Biochemist: How does a binder grip a surface where small hydrophobic patches and exposed backbone lie among charged side chains? That is the problem posed by this site on a DNA-binding MarR family transcriptional regulator from Paraburkholderia.

The target is: MFDHCLYFNSSALSRLVEREWGAVYAGFGLTPPQGFVLRVVLATPGCLSSQVADLLGIARPTATRLLDNLSDKGLVERRQGETDGREWRVYATRAGKALERPINEASAQIAKNLRARVGPELFEAAVTSMHNVRKALG

The starting minibinder, 86 residues long, is: MSEEEKKLKRRIKTSVGVLRYIENGELGVGPSNKEEDAIKVAKAFVEVLLELADKDKVIKALKEYREKNGPSKVVELFIKKVKEYQ

Backbone model:
Amino acid sequence: MFDHCLYFNSSALSRLVEREWGAVYAGFGLTPPQGFVLRVVLATPGCLSSQVADLLGIARPTATRLLDNLSDKGLVERRQGETDGREWRVYATRAGKALERPINEASAQIAKNLRARVGPELFEAAVTSMHNVRKALG
Amino acid sequence: MSEEEKKLKRRIKTSVGVLRYIENGELGVGPSNKEEDAIKVAKAFVEVLLELADKDKVIKALKEYREKNGPSKVVELFIKKVKEYQ
Repeated sequence: MFDHCLYFNSSALSRLVEREWGAVYAGFGLTPPQGFVLRVVLATPGCLSSQVADLLGIARPTATRLLDNLSDKGLVERRQGETDGREWRVYATRAGKALERPINEASAQIAKNLRARVGPELFEAAVTSMHNVRKALG
Repeated sequence: MSEEEKKLKRRIKTSVGVLRYIENGELGVGPSNKEEDAIKVAKAFVEVLLELADKDKVIKALKEYREKNGPSKVVELFIKKVKEYQ
């Protein structure tokens, strides 16, 4: 009925994909947004909350809340900048760093499984198209 | 039971769950990597537990968890790593 509607298809697809990634991150005691924020901090030690928001395409207050959640779980910490005391930089703790390999491997396995189920050609085309549309609308 | 004891018990349950998930490899961690990863996570999570209580209290809570939930390689690993922690 709504097969031509971008909003309907993107929302419906998001719920299906959320189910897949939700299960992966739940095993680590995380939501997918929390998991992606942790992965950004792991990849970019000393990043700012604004940089996390920009990389993930989320609002700055949302990024701050997710970082607070991870801090409460003992996975990230904030340190005051060496040259600017108003600047707070985010680092993964030892616990956060220890989760890097298991999380990345689990995430890669789910992506691999989904790619096989959908088919490589359709999967690649869909990801590329969605990324390009997201960039055009951003 | 104090709020601090409740928080410690919740953190132990979550930490044990994460380690079991990693060790069992349900989402793609290989057997040799699973054990190595579990040890690394256990060492790191000991620090998270020790933020909440001293060694004796953490060990007591882990032993209580074991009594309630039965034998577990993961719980024994945690007890060992807490004892070894400097």

Structural biologist: All structures and outcomes here come from comparing computed models, not from measurements. Each mutant is built on and judged against the incumbent, the best design so far, and its swaps carry forward only if it wins.

Biochemist: How do you rate Y21S+N33R?

Structural biologist: Very harmful, most likely. Binder Tyr21, in helix 1, rests on target Gly27 and Phe28, while the binder's loop residue Asn33 hydrogen-bonds to target Arg101. The mutant has no reliable placement, perhaps because serine gives up the ring and arginine faces another positive charge.

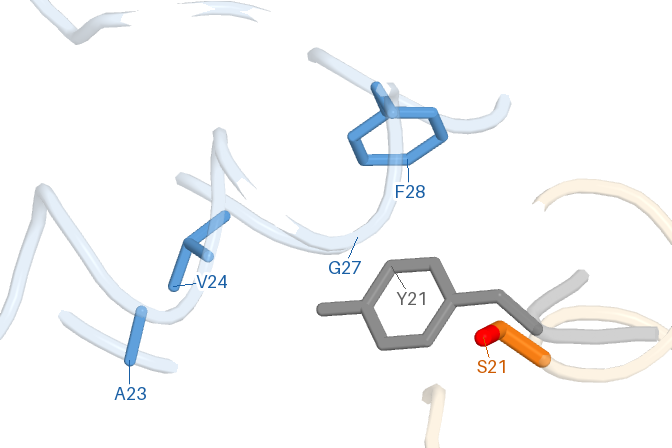
Y21S near target Gly27 and Phe28, with the old side chain gray, the new one orange and target residues blue. Each close-up shows one of several predicted models, with close polar atoms joined by dashes; only those that persist from model to model count as bonds in the text.

Biochemist: Does Y21M+F45W+E47A improve binding, or is it a liability?

Structural biologist: It's a serious predicted liability, with no convincing complex. In the binder's helix 2, Phe45 lies against target Ala95 and Leu99, and binder Glu47 pairs with target Arg94. Tryptophan may crowd that patch just as the salt bridge and the binder's Tyr21 ring disappear.

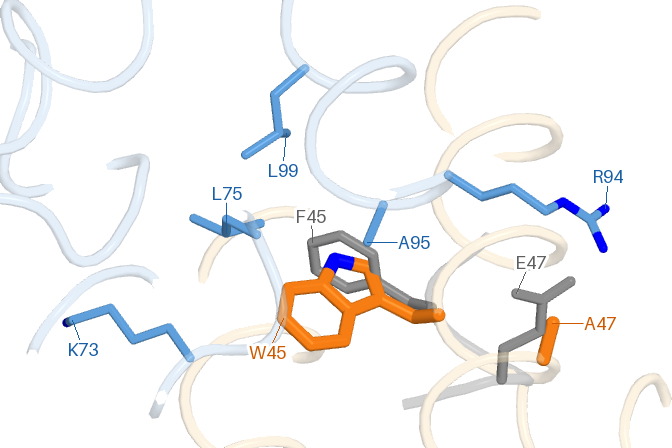
F45W+E47A near target Arg94, Ala95 and Leu99.

Biochemist: Which way does V18W+Y21D+D37W shift affinity?

Structural biologist: Downward; affinity likely drops sharply. Binder Val18 and Tyr21 cover target Phe28, and binder Asp37 forms a salt bridge with target Arg101. Bulk and charge beside that ring, or the missing bridge, could explain why docking becomes uncertain.

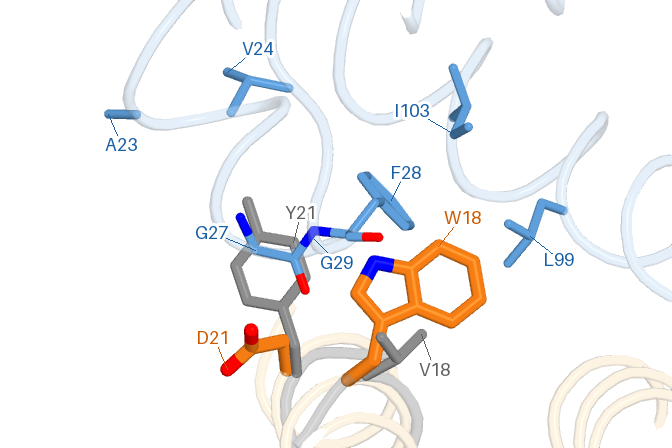
V18W+Y21D near target Gly27, Phe28 and Leu99.

Biochemist: Your verdict on Y21F+V48Q: tighter, looser or the same?

Structural biologist: Tighter, by prediction, making this the incumbent. Binder Phe21 keeps tyrosine's packing without the hydroxyl. Where binder Val48 only grazes the surface, glutamine hydrogen-bonds to the backbone of target Gly74. That bond plausibly helps, though neither swap is isolated and binder Phe45 loses target Leu99.

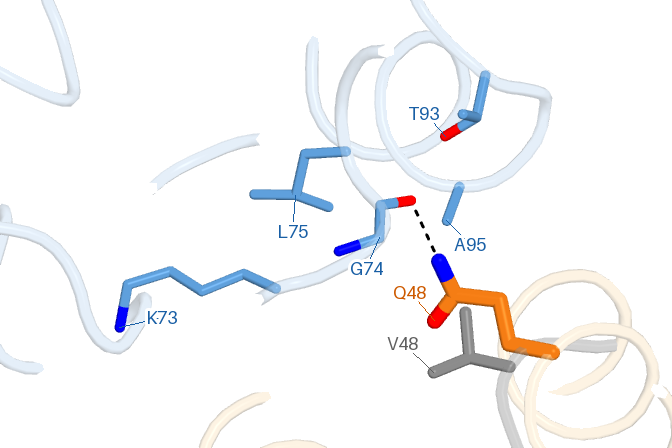
V48Q near target Lys73, Gly74 and Ala95.

Biochemist: How would you rate F21L+L27F+A44V?

Structural biologist: Very harmful, most likely, with no dependable pose. Binder Phe21 loses its ring against target Phe28. Meanwhile binder Leu27, on target Ala106, and binder Ala44, against target Arg94 and Ala95, both grow, perhaps beyond the available room.

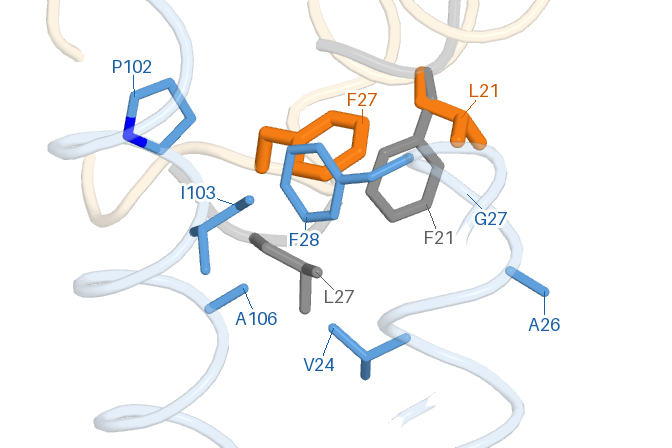
F21L+L27F near target Gly27, Phe28 and Ala106.

Biochemist: Is D37Q+F45L an improvement or a liability?

Structural biologist: A major liability in the model, which cannot settle on a complex. Glutamine lacks the charge that binder Asp37 offers target Arg101, and leucine offers target Ala95 less surface than binder Phe45 does. Either loss could matter.

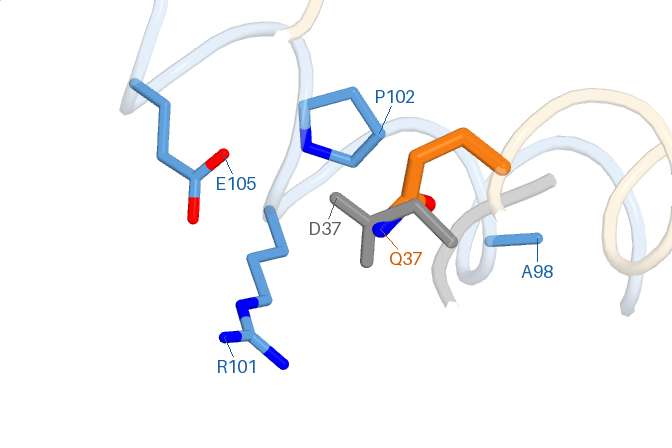
D37Q near target Arg101, Pro102 and Glu105.

Biochemist: Predict the direction for L27V+Q48Y.

Structural biologist: Downward; affinity likely falls steeply, and no trustworthy pose emerges. Valine may fall short of target Ala106, which binder Leu27 reaches, while a rigid tyrosine may be unable to reproduce binder Gln48's bond to target Gly74.

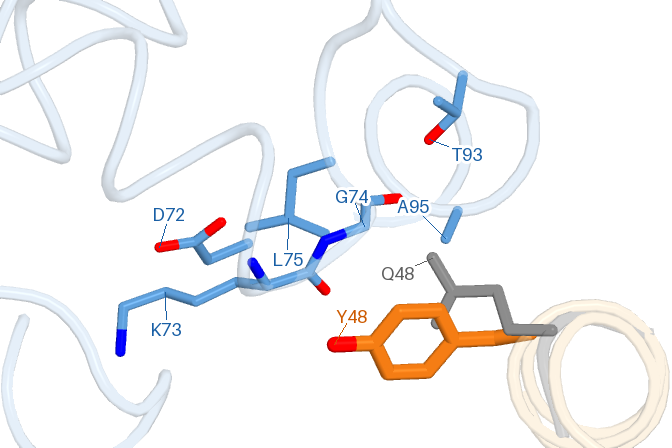
Q48Y near target Gly74, Thr93 and Ala95.

Biochemist: Tighter, looser or the same with E47A+Q48N?

Structural biologist: About the same, as computed, so the incumbent stays. Binder Ala47 gives up the salt bridge to target Arg94, but binder Asn48 bonds to the backbones of target Lys73 and Gly74, and binder Phe45 regains target Leu99. The changes may offset each other.

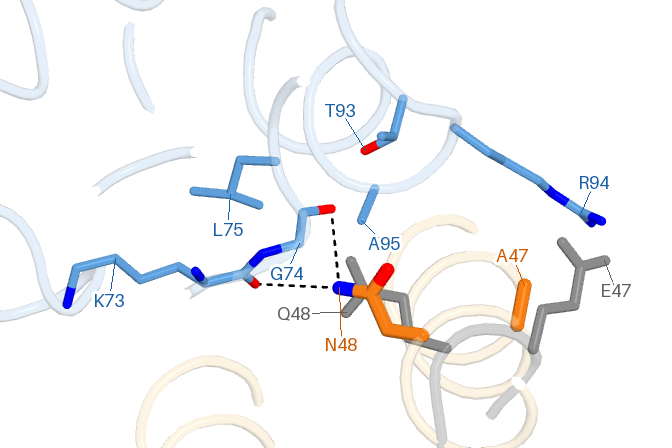
E47A+Q48N near target Lys73, Gly74 and Arg94.

Biochemist: Rate G28V+N33K for me.

Structural biologist: Very harmful, most likely; the binder's placement becomes unreliable. Binder Gly28 has no lasting contact, but valine could strain its loop. Replacing binder Asn33 with lysine puts positive charge near target Arg101, presumably inviting repulsion.

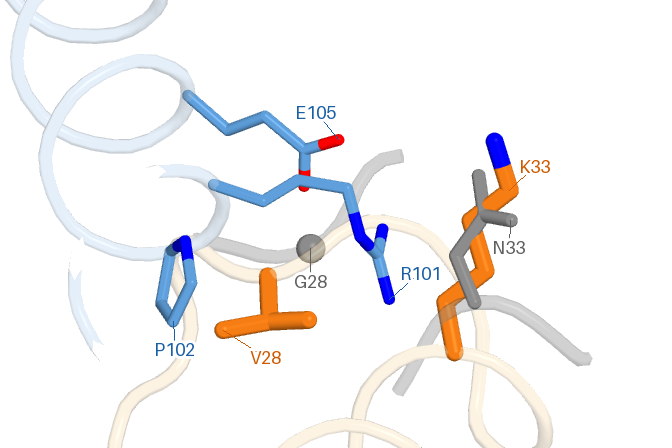
G28V+N33K near target Arg101, Pro102 and Glu105.

Biochemist: Does E47K+Q48K help binding or hurt it?

Structural biologist: It's expected to hurt badly, leaving no credible pose. Reversing binder Glu47's charge probably turns attraction to target Arg94 into repulsion, and binder Gln48 loses the amide that bonds to target Gly74.

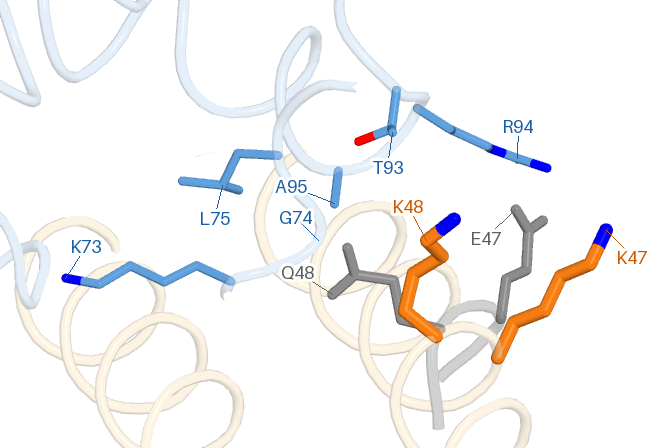
E47K+Q48K near target Lys73, Gly74 and Arg94.

Biochemist: Where does L27W+N33I send affinity?

Structural biologist: Upward; affinity likely rises greatly, and this becomes the incumbent. Binder Ile33 trades asparagine's contact with target Arg101 for target Pro102, a suitably nonpolar partner. Binder Trp27 loses leucine's contact with target Ala106 and finds no stable replacement, so contacts don't explain its role.

The binder also shifts. Its Arg10 pairs with target Asp72, its Thr14 meets target Lys73, and its Gly17 bonds backbone to backbone with target Gly29. In exchange, its Arg11 releases target Asp72, and its Val18 and Ile22 leave target Phe28. Neither swap can take sole credit.

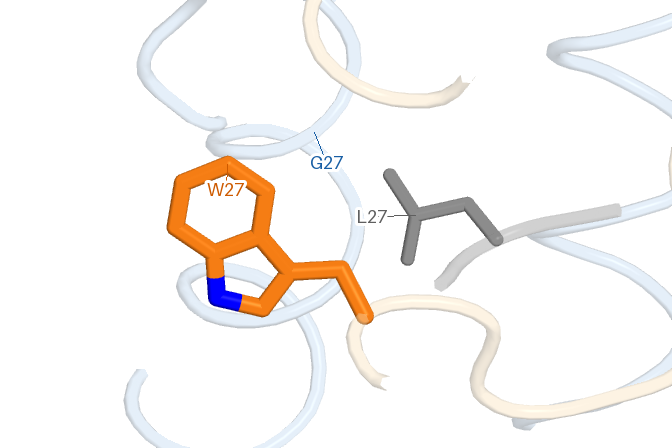
L27W near target Gly27.

Biochemist: What's the verdict on D37E+Q48H?

Structural biologist: Much looser, by prediction, without a well-defined complex. Glutamate keeps binder Asp37's charge, but its extra length may fit poorly between target Arg101 and the like-charged Glu105. Histidine may miss binder Gln48's bond to target Gly74.

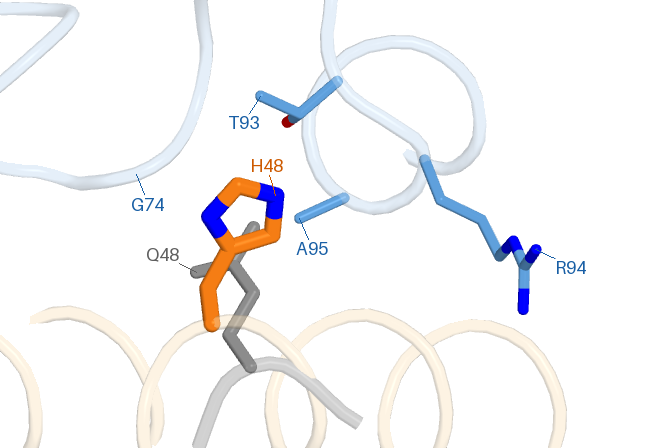
Q48H near target Gly74, Thr93 and Ala95.

Biochemist: How does R20Y+I33S rate?

Structural biologist: Harmful, most likely. Tyrosine drops binder Arg20's hydrogen bond to the backbone of target Ala26, and serine drops binder Ile33's packing against target Pro102. The binder shifts, recovering its earlier contacts with target Phe28 but losing the bridge to target Asp72 and the bond to target Gly29.

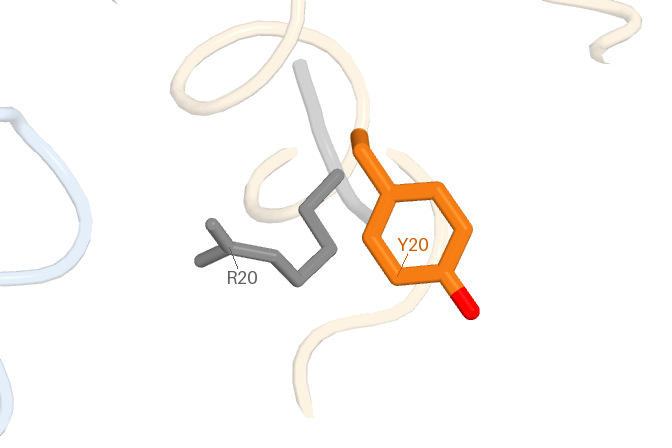
R20Y, with no target residue near enough to draw.

Biochemist: Is R11Q+I33N a gain or a liability?

Structural biologist: A large predicted liability. Binder Gln11 settles against target Lys73 and Gly74, which arginine only brushes, but binder Asn33 leaves target Pro102 for Arg101. The pose moves, and backbone bonds to target Ala26 and Gly29 vanish. Together with the previous mutant, this suggests that isoleucine helps hold the alignment.

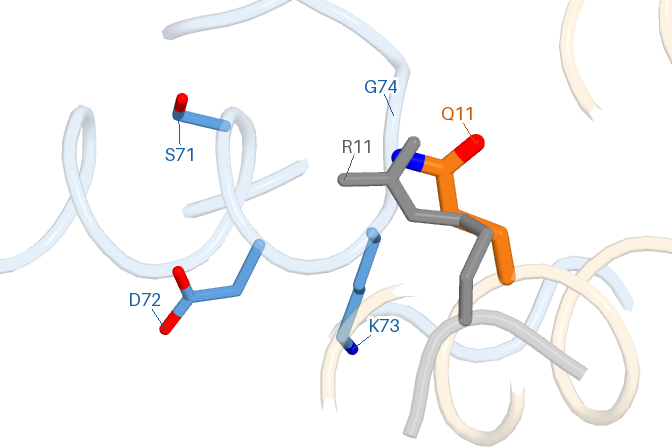
R11Q near target Asp72, Lys73 and Gly74.

Biochemist: Which direction for V29A+G30P?

Structural biologist: Neither; affinity is likely about unchanged, and the incumbent stands. These binder loop positions go from glancing contacts to nothing persistent, so there is probably little to lose. Binder Pro31 exchanges target Gln109 for Ala106, and binder Ile33 picks up target Phe28.

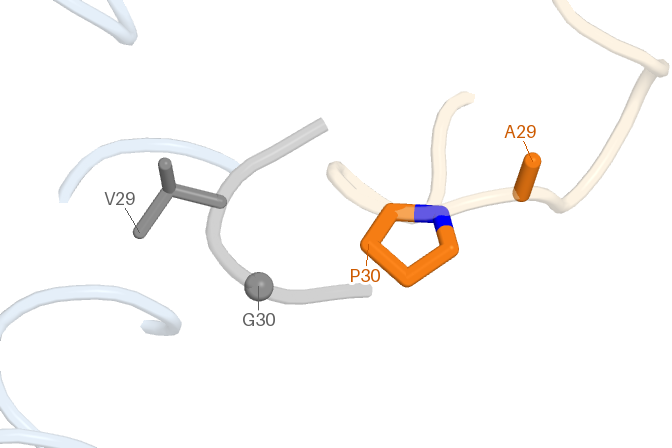
V29A+G30P, with no target residue near enough to draw.

Biochemist: Is G17S+V18S+G28P tighter, looser or the same?

Structural biologist: Tighter in the model, so it takes over as incumbent. Binder Ser17 keeps the backbone bond to target Gly29, binder Ser18 loses valine's packing against target Leu99, and binder Pro28 merely skims target Val24. Elsewhere, binder Arg20 gains packing and a backbone bond with target Gly27, and binder Arg11 meets target Lys73, though the bridge to target Asp72 goes. The benefit may be indirect, through a reseated helix or a stiffer loop.

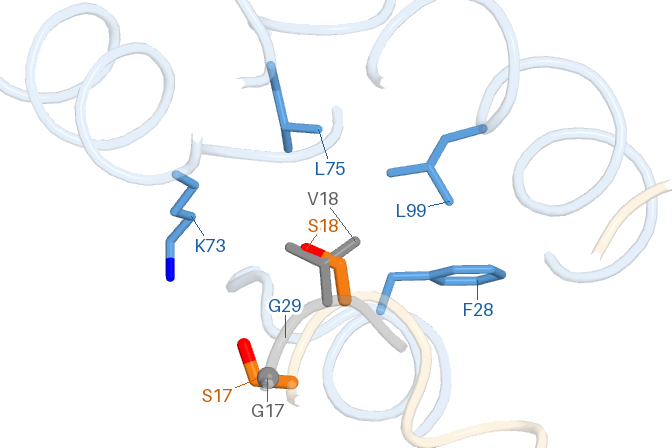
G17S+V18S near target Phe28, Gly29 and Leu99.

Biochemist: Your rating of R11H+W27L?

Structural biologist: Very harmful, most likely. In this incumbent, binder Trp27 spreads over target Val24, Gly27, Phe28 and Ala106 and hydrogen-bonds to the backbone of target Ala23. Leucine, lacking the ring NH, loses that bond and the contact with target Gly27. Histidine loses binder Arg11's hold on target Lys73. New bonds from binder Gln48 to target Thr93 and Ala95 apparently cannot compensate.

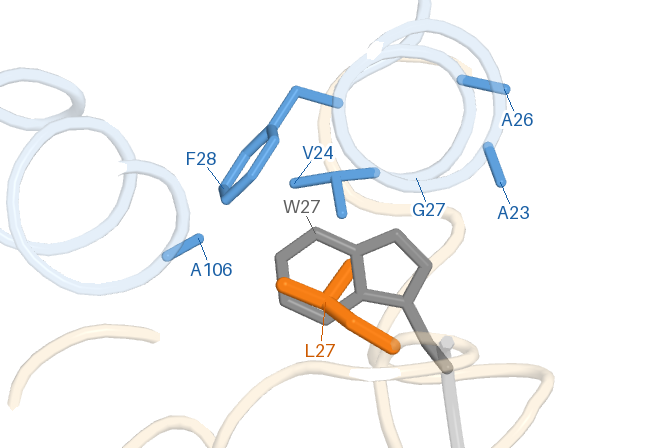
W27L near target Ala23, Val24, Phe28 and Ala106.

Biochemist: Does A44V+Q48N improve binding, or is it a liability?

Structural biologist: It's a severe predicted liability, with no reliable docking. Asparagine can preserve binder Gln48's bond to target Gly74, as it does alongside E47A, so suspicion falls on valine. Binder Ala44 sits against target Arg94 and Ala95, where a branched side chain may not fit.

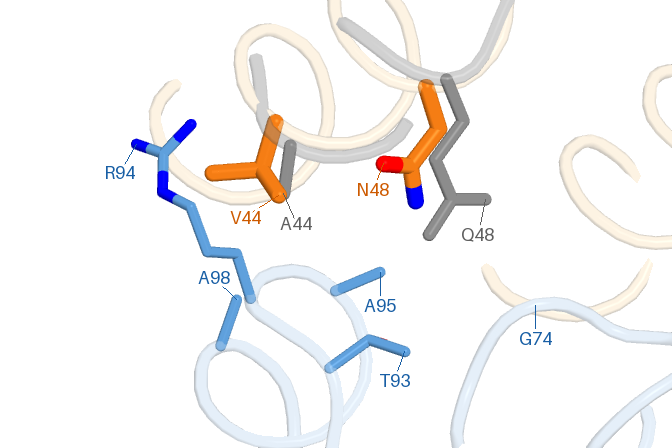
A44V+Q48N near target Gly74, Arg94 and Ala95.

Biochemist: Predict the shift for R20A+F21N+A44D.

Structural biologist: Downward; affinity likely plunges, and the pose is unresolved. The swaps remove binder Arg20's reach toward target Ala26 and binder Phe21's ring on target Phe28. Aspartate might pair with target Arg94, but may be too large and polar for binder Ala44's place.

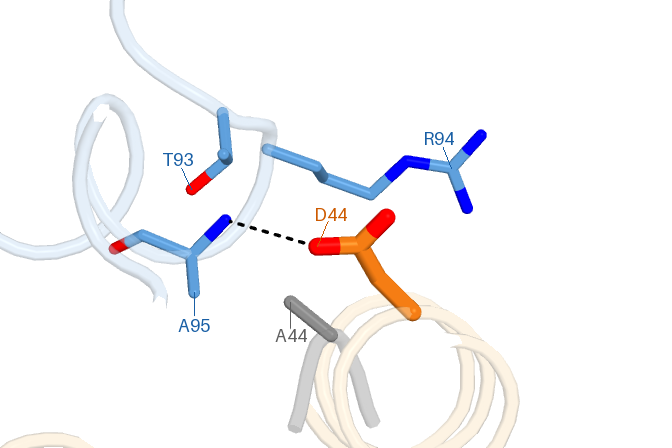
A44D near target Thr93, Arg94 and Ala95.

Biochemist: Which design comes out best overall?

Structural biologist: The one carrying G17S+V18S+Y21F+L27W+G28P+N33I+V48Q. It has a confidently modelled interface and is predicted to bind far better than the start.

Its sequence is: MSEEEKKLKRRIKTSVSSLRFIENGEWPVGPSIKEEDAIKVAKAFVEQLLELADKDKVIKALKEYREKNGPSKVVELFIKKVKEYQ

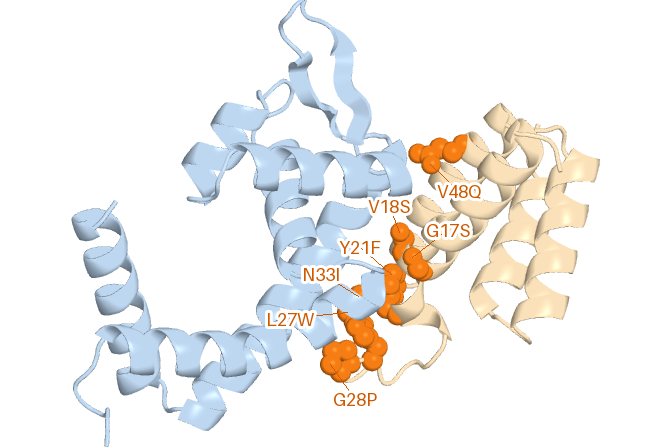
The whole final complex, with the target pale blue, the binder pale orange and side chains that differ from the start as orange spheres.

Biochemist: So what does this target want from a binder?

Structural biologist: The predictions favor nonpolar cover for target Phe28 and Pro102, supplied by the binder's aromatic Phe21 and Trp27 and its hydrophobic Ile33. They also favor hydrogen bonds to exposed target backbone, from binder Ser17, Arg20, Phe21 and Trp27, and from an amide side chain at binder position 48. Along the binder's helix 2, they favor a short acid at 37 facing target Arg101, nonpolar Val41, small Ala44 and aromatic Phe45. Binder Glu47 complements target Arg94, although its loss is tolerated alongside Q48N.

On the binder, they argue against positive charge at 33 or 47, losing the ring at 21, enlarging 44, and rings or lysine at 48. Because every mutant combines swaps, each of these preferences remains an inference.